The target is the ribonuclease P protein component from Alphaproteobacteria.

Target sequence: MPATLTKRAEFLAAARGGRAFSRGFVLQGRRRRAEEPGEGVRVGFTCSKKVGNAVARNRAKRRLREIARAVLPEHGRPGWDYVLIGRAGATGSRDFALMTEELSRALGELHGGAS

Starting nanobody, numbered sequentially along the chain: EVQLLESGGGEVQPGGSLRLSCAASGFTFSDAFMSWYRQAPGKQREWVSVIMLEDMTYYAESVKGRFTISRDNAKNTLYLQMSSLRAEDTAVYYCTSDFSEDGAYGKGKTYWGQGTLVTVKP

A model of the two together, with the target as the first chain:
């Protein structure tokens, strides 16, 4: 299981990185610089207030956490930080198998077109 | 056709305020990540701020606490409220958008406006 990002600076750095959009979420990713602390794959989870109240936002984050657990061990790259952003009307209710497939594809887009 | 049109630039004294606007068209505004960048004469372009969705904002350290990014989805307009302006804030300010069509999965693509000049007089 990838380590979890918790610091605003880590989320800021990911926000300046690459992006891949899907119906169930947005994926951000960036390669850590060599001097930065941290090993392996790291992942953060966030969503807007538009997703709903704290219960709704926590549900969306849990679902993002579950697809990350399923996908990142195989498709994540060591030395990279990822952030999954929950989308209103989608992340909390979209079919889980579809979101899992979407994350695999989003990682392929992020890394295949990365420069 | 994606269009981003910045306005609101001008000359201002140190410590003064300006509000920049960016009128957007040709895409689903509320789905896009919107950003401000700036480029001072002879310098590389630098990131200033981003608003992701309606309420997720980040700022460059050099402007944090002085600049506020916001958006009005009903008007398809991005804003940058600038206060406590300093000489080093002098630059051409660019609006950007980043999105993929219809929310379909795929790599985001960044579009740029033409820029609006902000000059903070010495």
């Amino acid at each position: 299981m990838p380590a979890t990002l918790t610091k605003r600076a880590e989320f800021l750095a990911a926000a300046r990185g690459g992006r891949a959009f899907s119906r169930g979420f947005v994926l951000q990713g960036r390669r850590r610089r060599a001097e930065e602390p941290g090993e392996g794959v790291r992942v953060g989870f966030t969503c807007s207030k538009k997703v709903g109240n704290a219960v709704a936002r926590n549900r969306a984050k849990r679902r993002l956490r579950e697809i990350a657990r399923a996908v990142l061990p195989e498709h994540g790259r060591p030395g990279w930080d990822y952030v999954l952003i929950g989308r209103a009307g989608a992340t909390g209710s979209r079919d889980f198998a579809l979101m899992t497939e979407e994350l695999s594809r989003a990682l392929g887009e992020l890394h295949g077109g990365a420069s | 056709e994606v269009q981003l049109l910045e306005s609101g630039g001008g000359e201002v004294q140190p410590g003064g305020s300006l509000r920049l606007s960016c009128a957007a068209s040709g895409f689903t505004f509320s789905d896009a990540f919107m950003s401000w960048y700036r480029q001072a004469p002879g310098k590389q372009r630098e990131w200033v701020s981003v608003i992701m969705l309606e309420d997720m904002t980040y700022y460059a350290e050099s402007v944090k606490g002085r600049f506020t990014i916001s958006r009005d989805n009903a008007k398809n307009t991005l804003y940058l409220q600038m206060s406590s302006l300093r000489a080093e804030d002098t630059a051409v300010y660019y609006c950007t958008s980043d999105f993929s069509e219809d929310g379909a999965y795929g790599k985001g693509k960044t579009y740029w406006g033409q820029g609006t000049l902000v000059t903070v007089k010495p």

All structures and effects described here come from computation, and none is an experimental measurement.

## Variant 1: position 99

The swap of F to Y at position 99, in the binder's CDR3, is computed to be unfavorable. Either ring only grazes target F21, and the added hydroxyl finds no partner on the target. Elsewhere, binder E54 loses its contact with target K50 and binder M56 with target C47, although binder K64 moves away from the like charge of target R8. The cost may lie in a small shift of the whole interface.

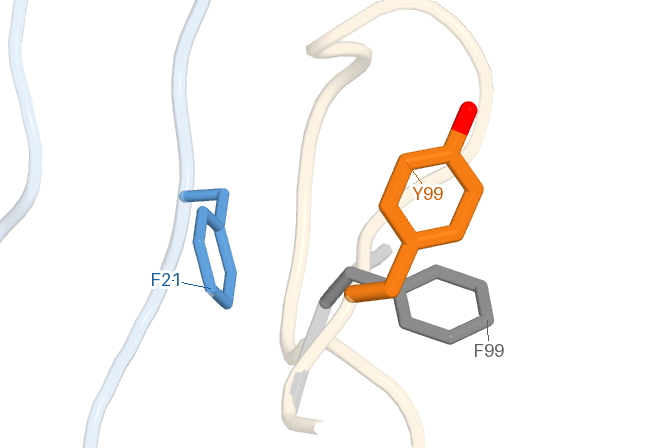
F to Y at position 99 beside target F21, with the old side chain in gray, the new one in orange and the target in blue. Each close-up shows one of several predicted models, with close polar atoms joined by dashes; a bond that most other predictions lack is treated as absent in the text.

## Variant 2: position 100

Changing S to I at position 100, also in CDR3, is computed to be strongly unfavorable. Serine rests against target F21, whereas the isoleucine variant cannot be placed reliably on the target. A bulky, beta-branched side chain may be hard for this loop to accommodate.

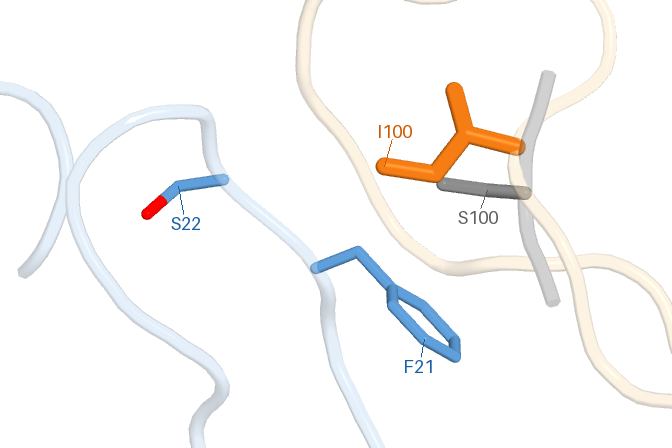
S to I at position 100, with target F21 and S22.

## Variant 3: position 33

In CDR1, F to L at position 33 gives a strongly unfavorable prediction. The phenylalanine lies across target R19, F21, V26 and I85, all on strands, and with leucine no dependable binding mode emerges. Leucine is also hydrophobic, so the patch probably depends on the breadth and flatness of the ring.

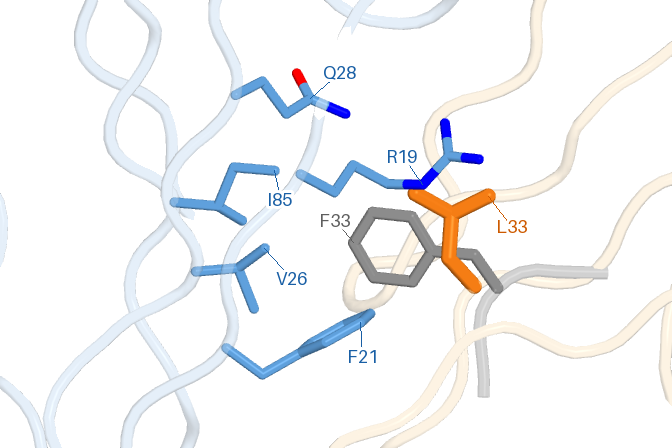
F to L at position 33, facing target R19, F21, V26, Q28 and I85.

## Variant 4: position 53

The CDR2 swap of L to F at position 53 is computed to be favorable, and this variant becomes the incumbent. Leucine touches only S48, in a target loop. Phenylalanine keeps that contact and also reaches target I85, plausibly enlarging the nonpolar cluster that binder F33 and M56 form around this residue.

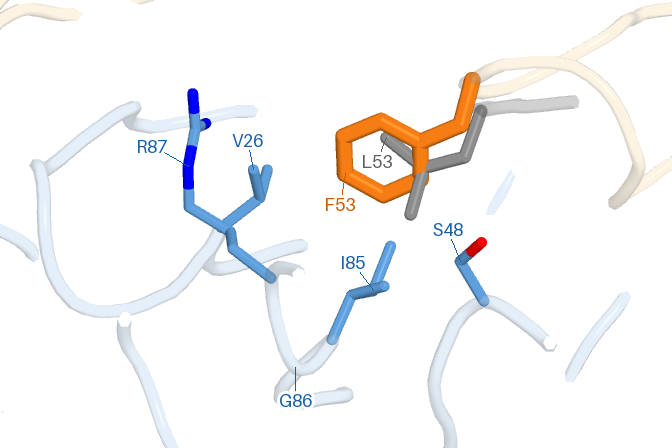
L to F at position 53, with target V26, S48, I85, G86 and R87.

## Variant 5: position 100

On the new incumbent, S to P at position 100 is computed to be strongly unfavorable. The serine contacts target F21, but the proline variant has no trustworthy docked structure to compare. Proline restricts the backbone and removes an amide hydrogen, which may disturb CDR3 in this sequence.

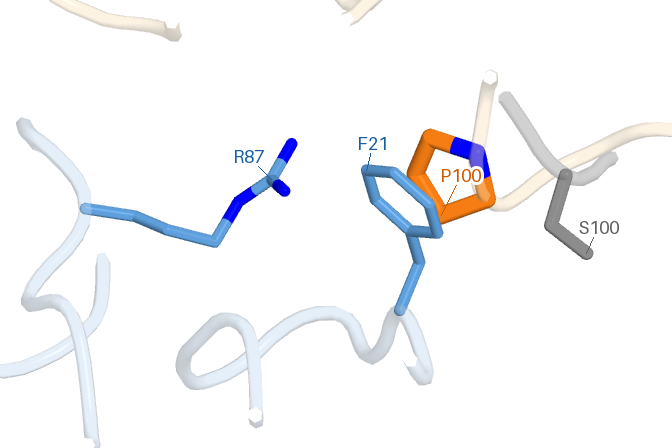
S to P at position 100, with the variant laid onto the earlier design's pose near target F21 and R87.

## Variant 6: position 100

An unfavorable result is computed for S to V at position 100. Valine still meets target F21, but the backbone hydrogen bond between binder G108 and target R19 disappears. As with isoleucine, branching close to the main chain may distort the loop, here at the expense of its pairing with the target strand.

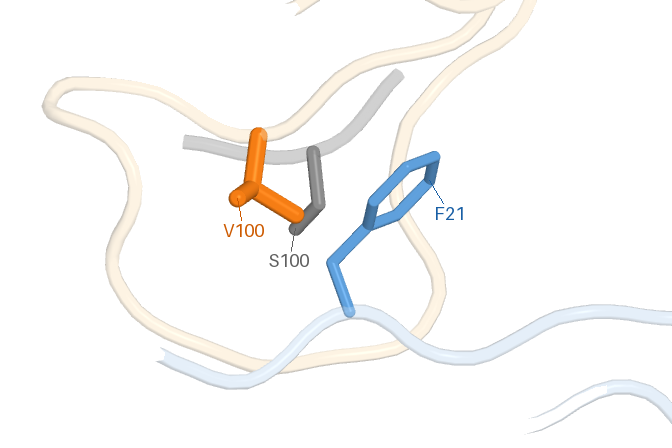
S to V at position 100, next to target F21.

## Variant 7: position 99

Swapping F to M at position 99 is computed to be highly unfavorable. The phenylalanine makes only glancing contact with target F21, yet with methionine the binder's placement becomes uncertain. So faint a contact does not explain the loss, and the ring may instead support the shape of CDR3.

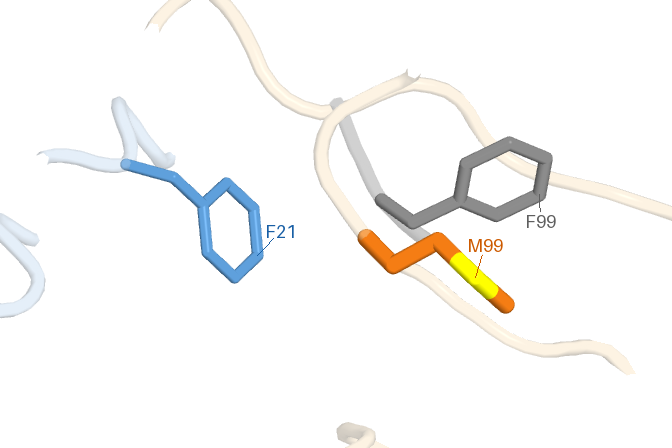
F to M at position 99, near target F21.

## Variant 8: position 52

For M to H at position 52, in CDR2, the computed effect is unfavorable. Histidine preserves methionine's contact with A15 on a target helix and adds a hydrogen bond to target Q28. A polar group must shed water to enter an interface, and the new bond may not repay that cost beside a largely nonpolar patch.

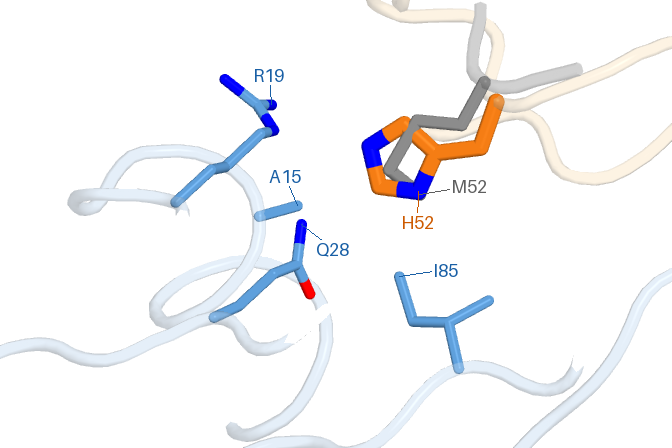
M to H at position 52, among target A15, R19, Q28 and I85.

## Variant 9: position 33

The variant with F to M at position 33 is computed to be strongly unfavorable. No convincing complex replaces the one in which the ring covers target R19, F21, V26 and I85. Methionine is nonpolar but narrow and flexible, which again suggests that shape matters here as well as hydrophobicity.

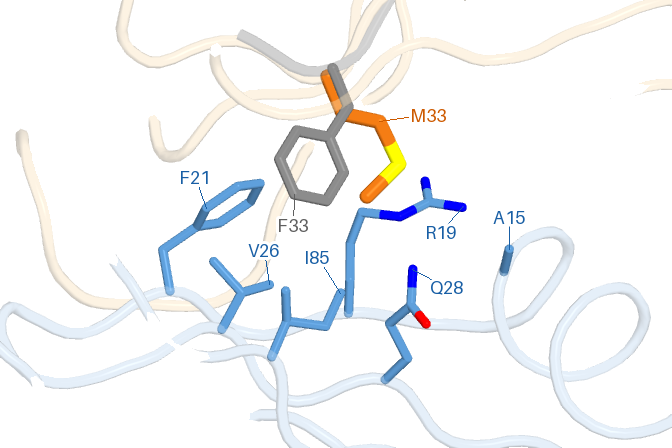
F to M at position 33, with target A15, R19, F21, V26, Q28 and I85.

## Variant 10: position 55

In CDR2, D to G at position 55 is computed to be unfavorable. The aspartate lies against target S48 and K49, hydrogen bonding to the former and to the backbone of the latter, while glycine holds no lasting contact. Binder F53 gains target V26 and R87, and binder M52 loses target A15. The extra packing apparently cannot replace a polar anchor.

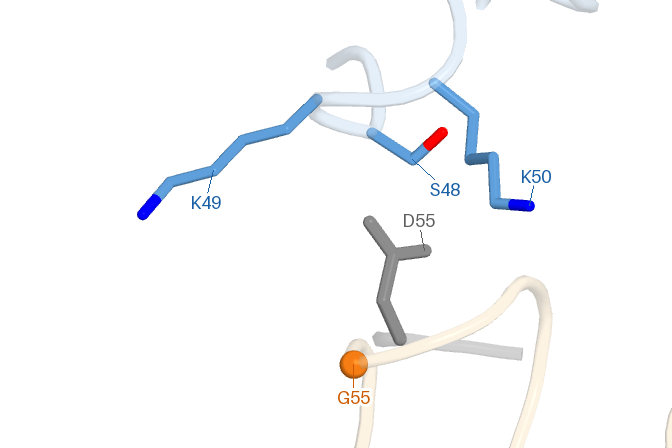
D to G at position 55, beside target S48, K49 and K50.

## Variant 11: position 33

A strongly unfavorable effect is computed for F to N at position 33, and the variant has no well-defined position on the target. Small, polar asparagine is unlikely to cover target F21, V26 and I85 or to lie along target R19 as the ring does.

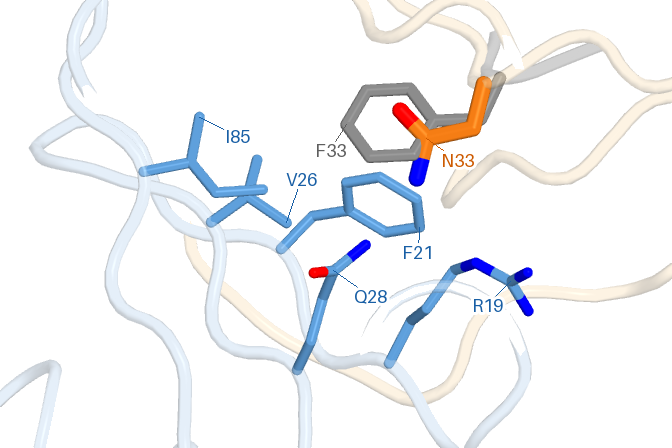
F to N at position 33, facing target R19, F21, V26, Q28 and I85.

## Variant 12: position 108

The CDR3 swap of G to F at position 108 is computed to be highly unfavorable. Glycine forms a main-chain hydrogen bond with target R19, and with phenylalanine the complex is no longer predicted with confidence. A large side chain could obstruct this close approach or forbid a backbone conformation that glycine adopts easily.

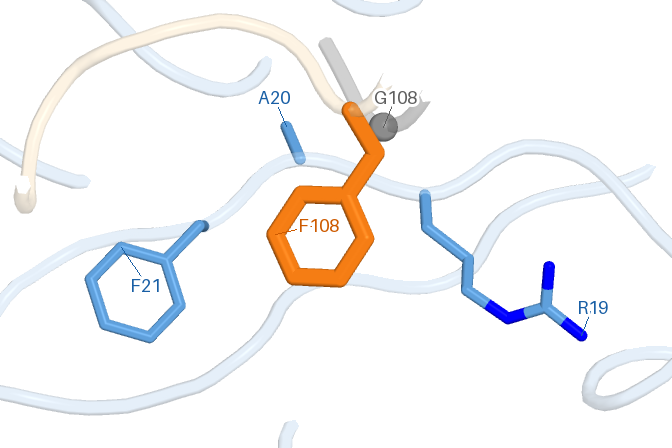
G to F at position 108, alongside target R19, A20 and F21.

## Variant 13: position 33

Changing F to Y at position 33 is computed to be strongly unfavorable. Tyrosine keeps target R19, F21 and V26 and hydrogen bonds to target Q28, but gives up target I85. CDR2 also rearranges: binder M52 leaves target A15, binder F53 trades target S48 for V26 and R87, and the hydrogen bond to target S48 passes from binder D55 to E54. Making room for one hydroxyl seems to unsettle a closely fitted cluster.

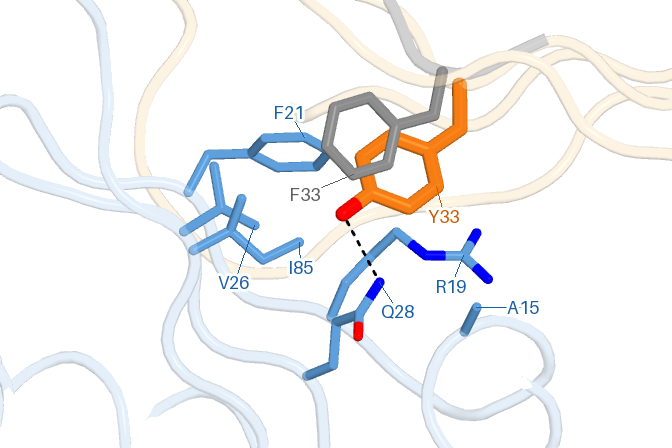
F to Y at position 33, with target A15, R19, F21, V26, Q28 and I85.

## Variant 14: position 102

The computed effect of D to S at position 102, in CDR3, is favorable, so the incumbent now carries F53 and S102. Neither aspartate nor serine has a persistent contact with the target. Binder F53 gains target R87, but that contact also appears in unfavorable variants and does not explain the result. Removing the charge may alter which conformations the loop prefers.

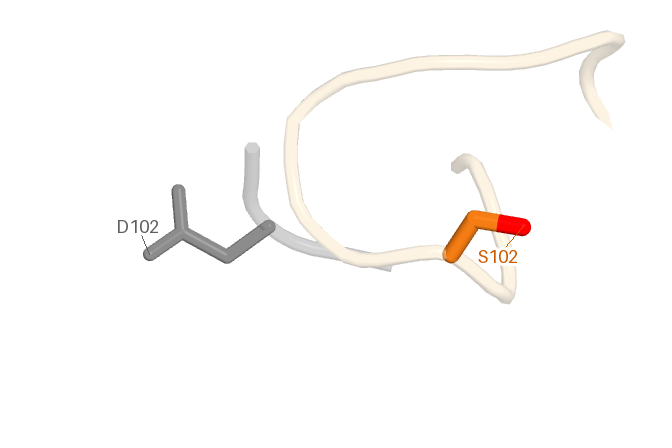
D to S at position 102, with the old binder laid onto the new pose and no target residue close enough to be drawn.

## Variant 15: position 99

With F to T at position 99, the prediction is strongly unfavorable. The ring only brushes target F21, but the threonine variant yields no reliable complex. Tyrosine costs less here than either methionine or threonine, which fits a structural role for an aromatic ring within the binder.

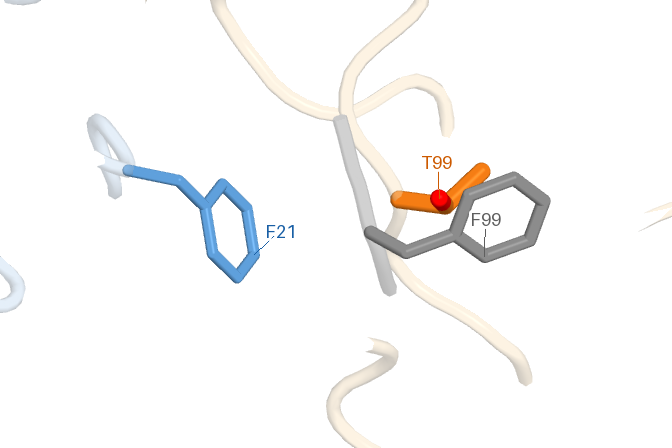
F to T at position 99, near target F21.

## Variant 16: position 104

The swap of A to N at position 104, in CDR3, is computed to be roughly neutral, and the incumbent keeps alanine. Both residues lie against R23 in a target loop, although only alanine makes a backbone hydrogen bond with it. That bond may contribute little, or its loss may be offset in ways the contacts do not show.

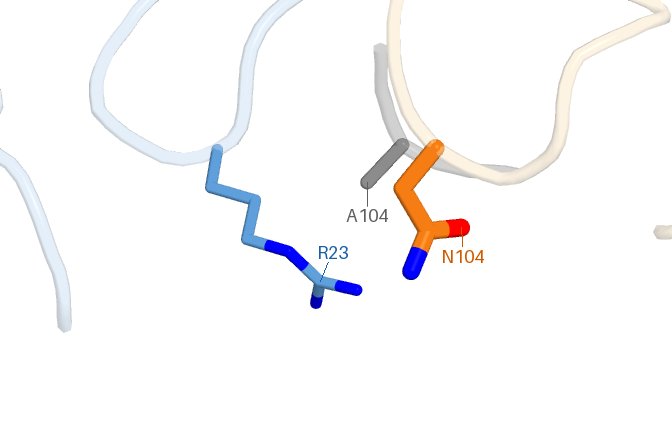
A to N at position 104, beside target R23.

## Variant 17: position 100

Made on the incumbent carrying F53 and S102, S to P at position 100 is computed to be favorable and is retained. Proline rests on target F21 as serine does. Binder D98 gains packing against target R19 and binder Y105 exchanges target R105 for F21, while binder F53 loses target R87.

The same swap is strongly unfavorable in variant 5, which differs only in having aspartate at position 102. The effect of proline therefore depends on that neighbor. One reading is that S102 lets the loop adopt a shape that proline can then stiffen.

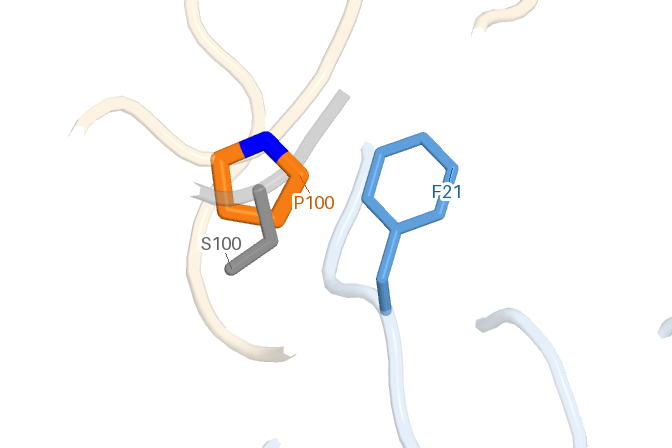
S to P at position 100, next to target F21.

## What the target wants from a binder

The best design combines L to F at position 53, D to S at position 102 and S to P at position 100. It is computed to be far more favorable than the start, and its interface is predicted with confidence.

Final sequence: EVQLLESGGGEVQPGGSLRLSCAASGFTFSDAFMSWYRQAPGKQREWVSVIMFEDMTYYAESVKGRFTISRDNAKNTLYLQMSSLRAEDTAVYYCTSDFPESGAYGKGKTYWGQGTLVTVKP

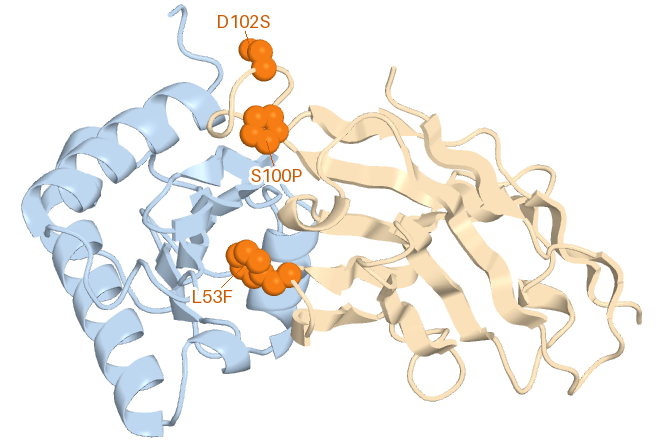
The whole final complex, with the target in pale blue, the binder in pale orange and the side chains that differ from the start as orange spheres.

The predictions favor a closely fitted nonpolar cover over target F21, V26 and I85. Binder F33 is central to it, with M52, F53 and M56 joining around target I85. Beside this cluster, binder D55 supplies hydrogen bonds to target S48 and the K49 backbone. Binder W47 and Y58 lie on the target helix around L12, and binder D98 forms a salt bridge with target R19, although no variant tests these residues or M56.

In CDR3, the predictions favor a loop that lays the backbones of G106 and G108 against target F21 and R19. The preferred supporting residues are phenylalanine at position 99, serine at 102 and, with that serine present, proline at 100.

The predictions weigh against every tested replacement of binder F33 or F99, against valine or isoleucine at position 100, against bulk at 108 and against removing the side chain at 55. They also disfavor histidine at 52 and tyrosine at 33, where a hydrogen bond to target Q28 appears to be worth less than the nonpolar fit it replaces.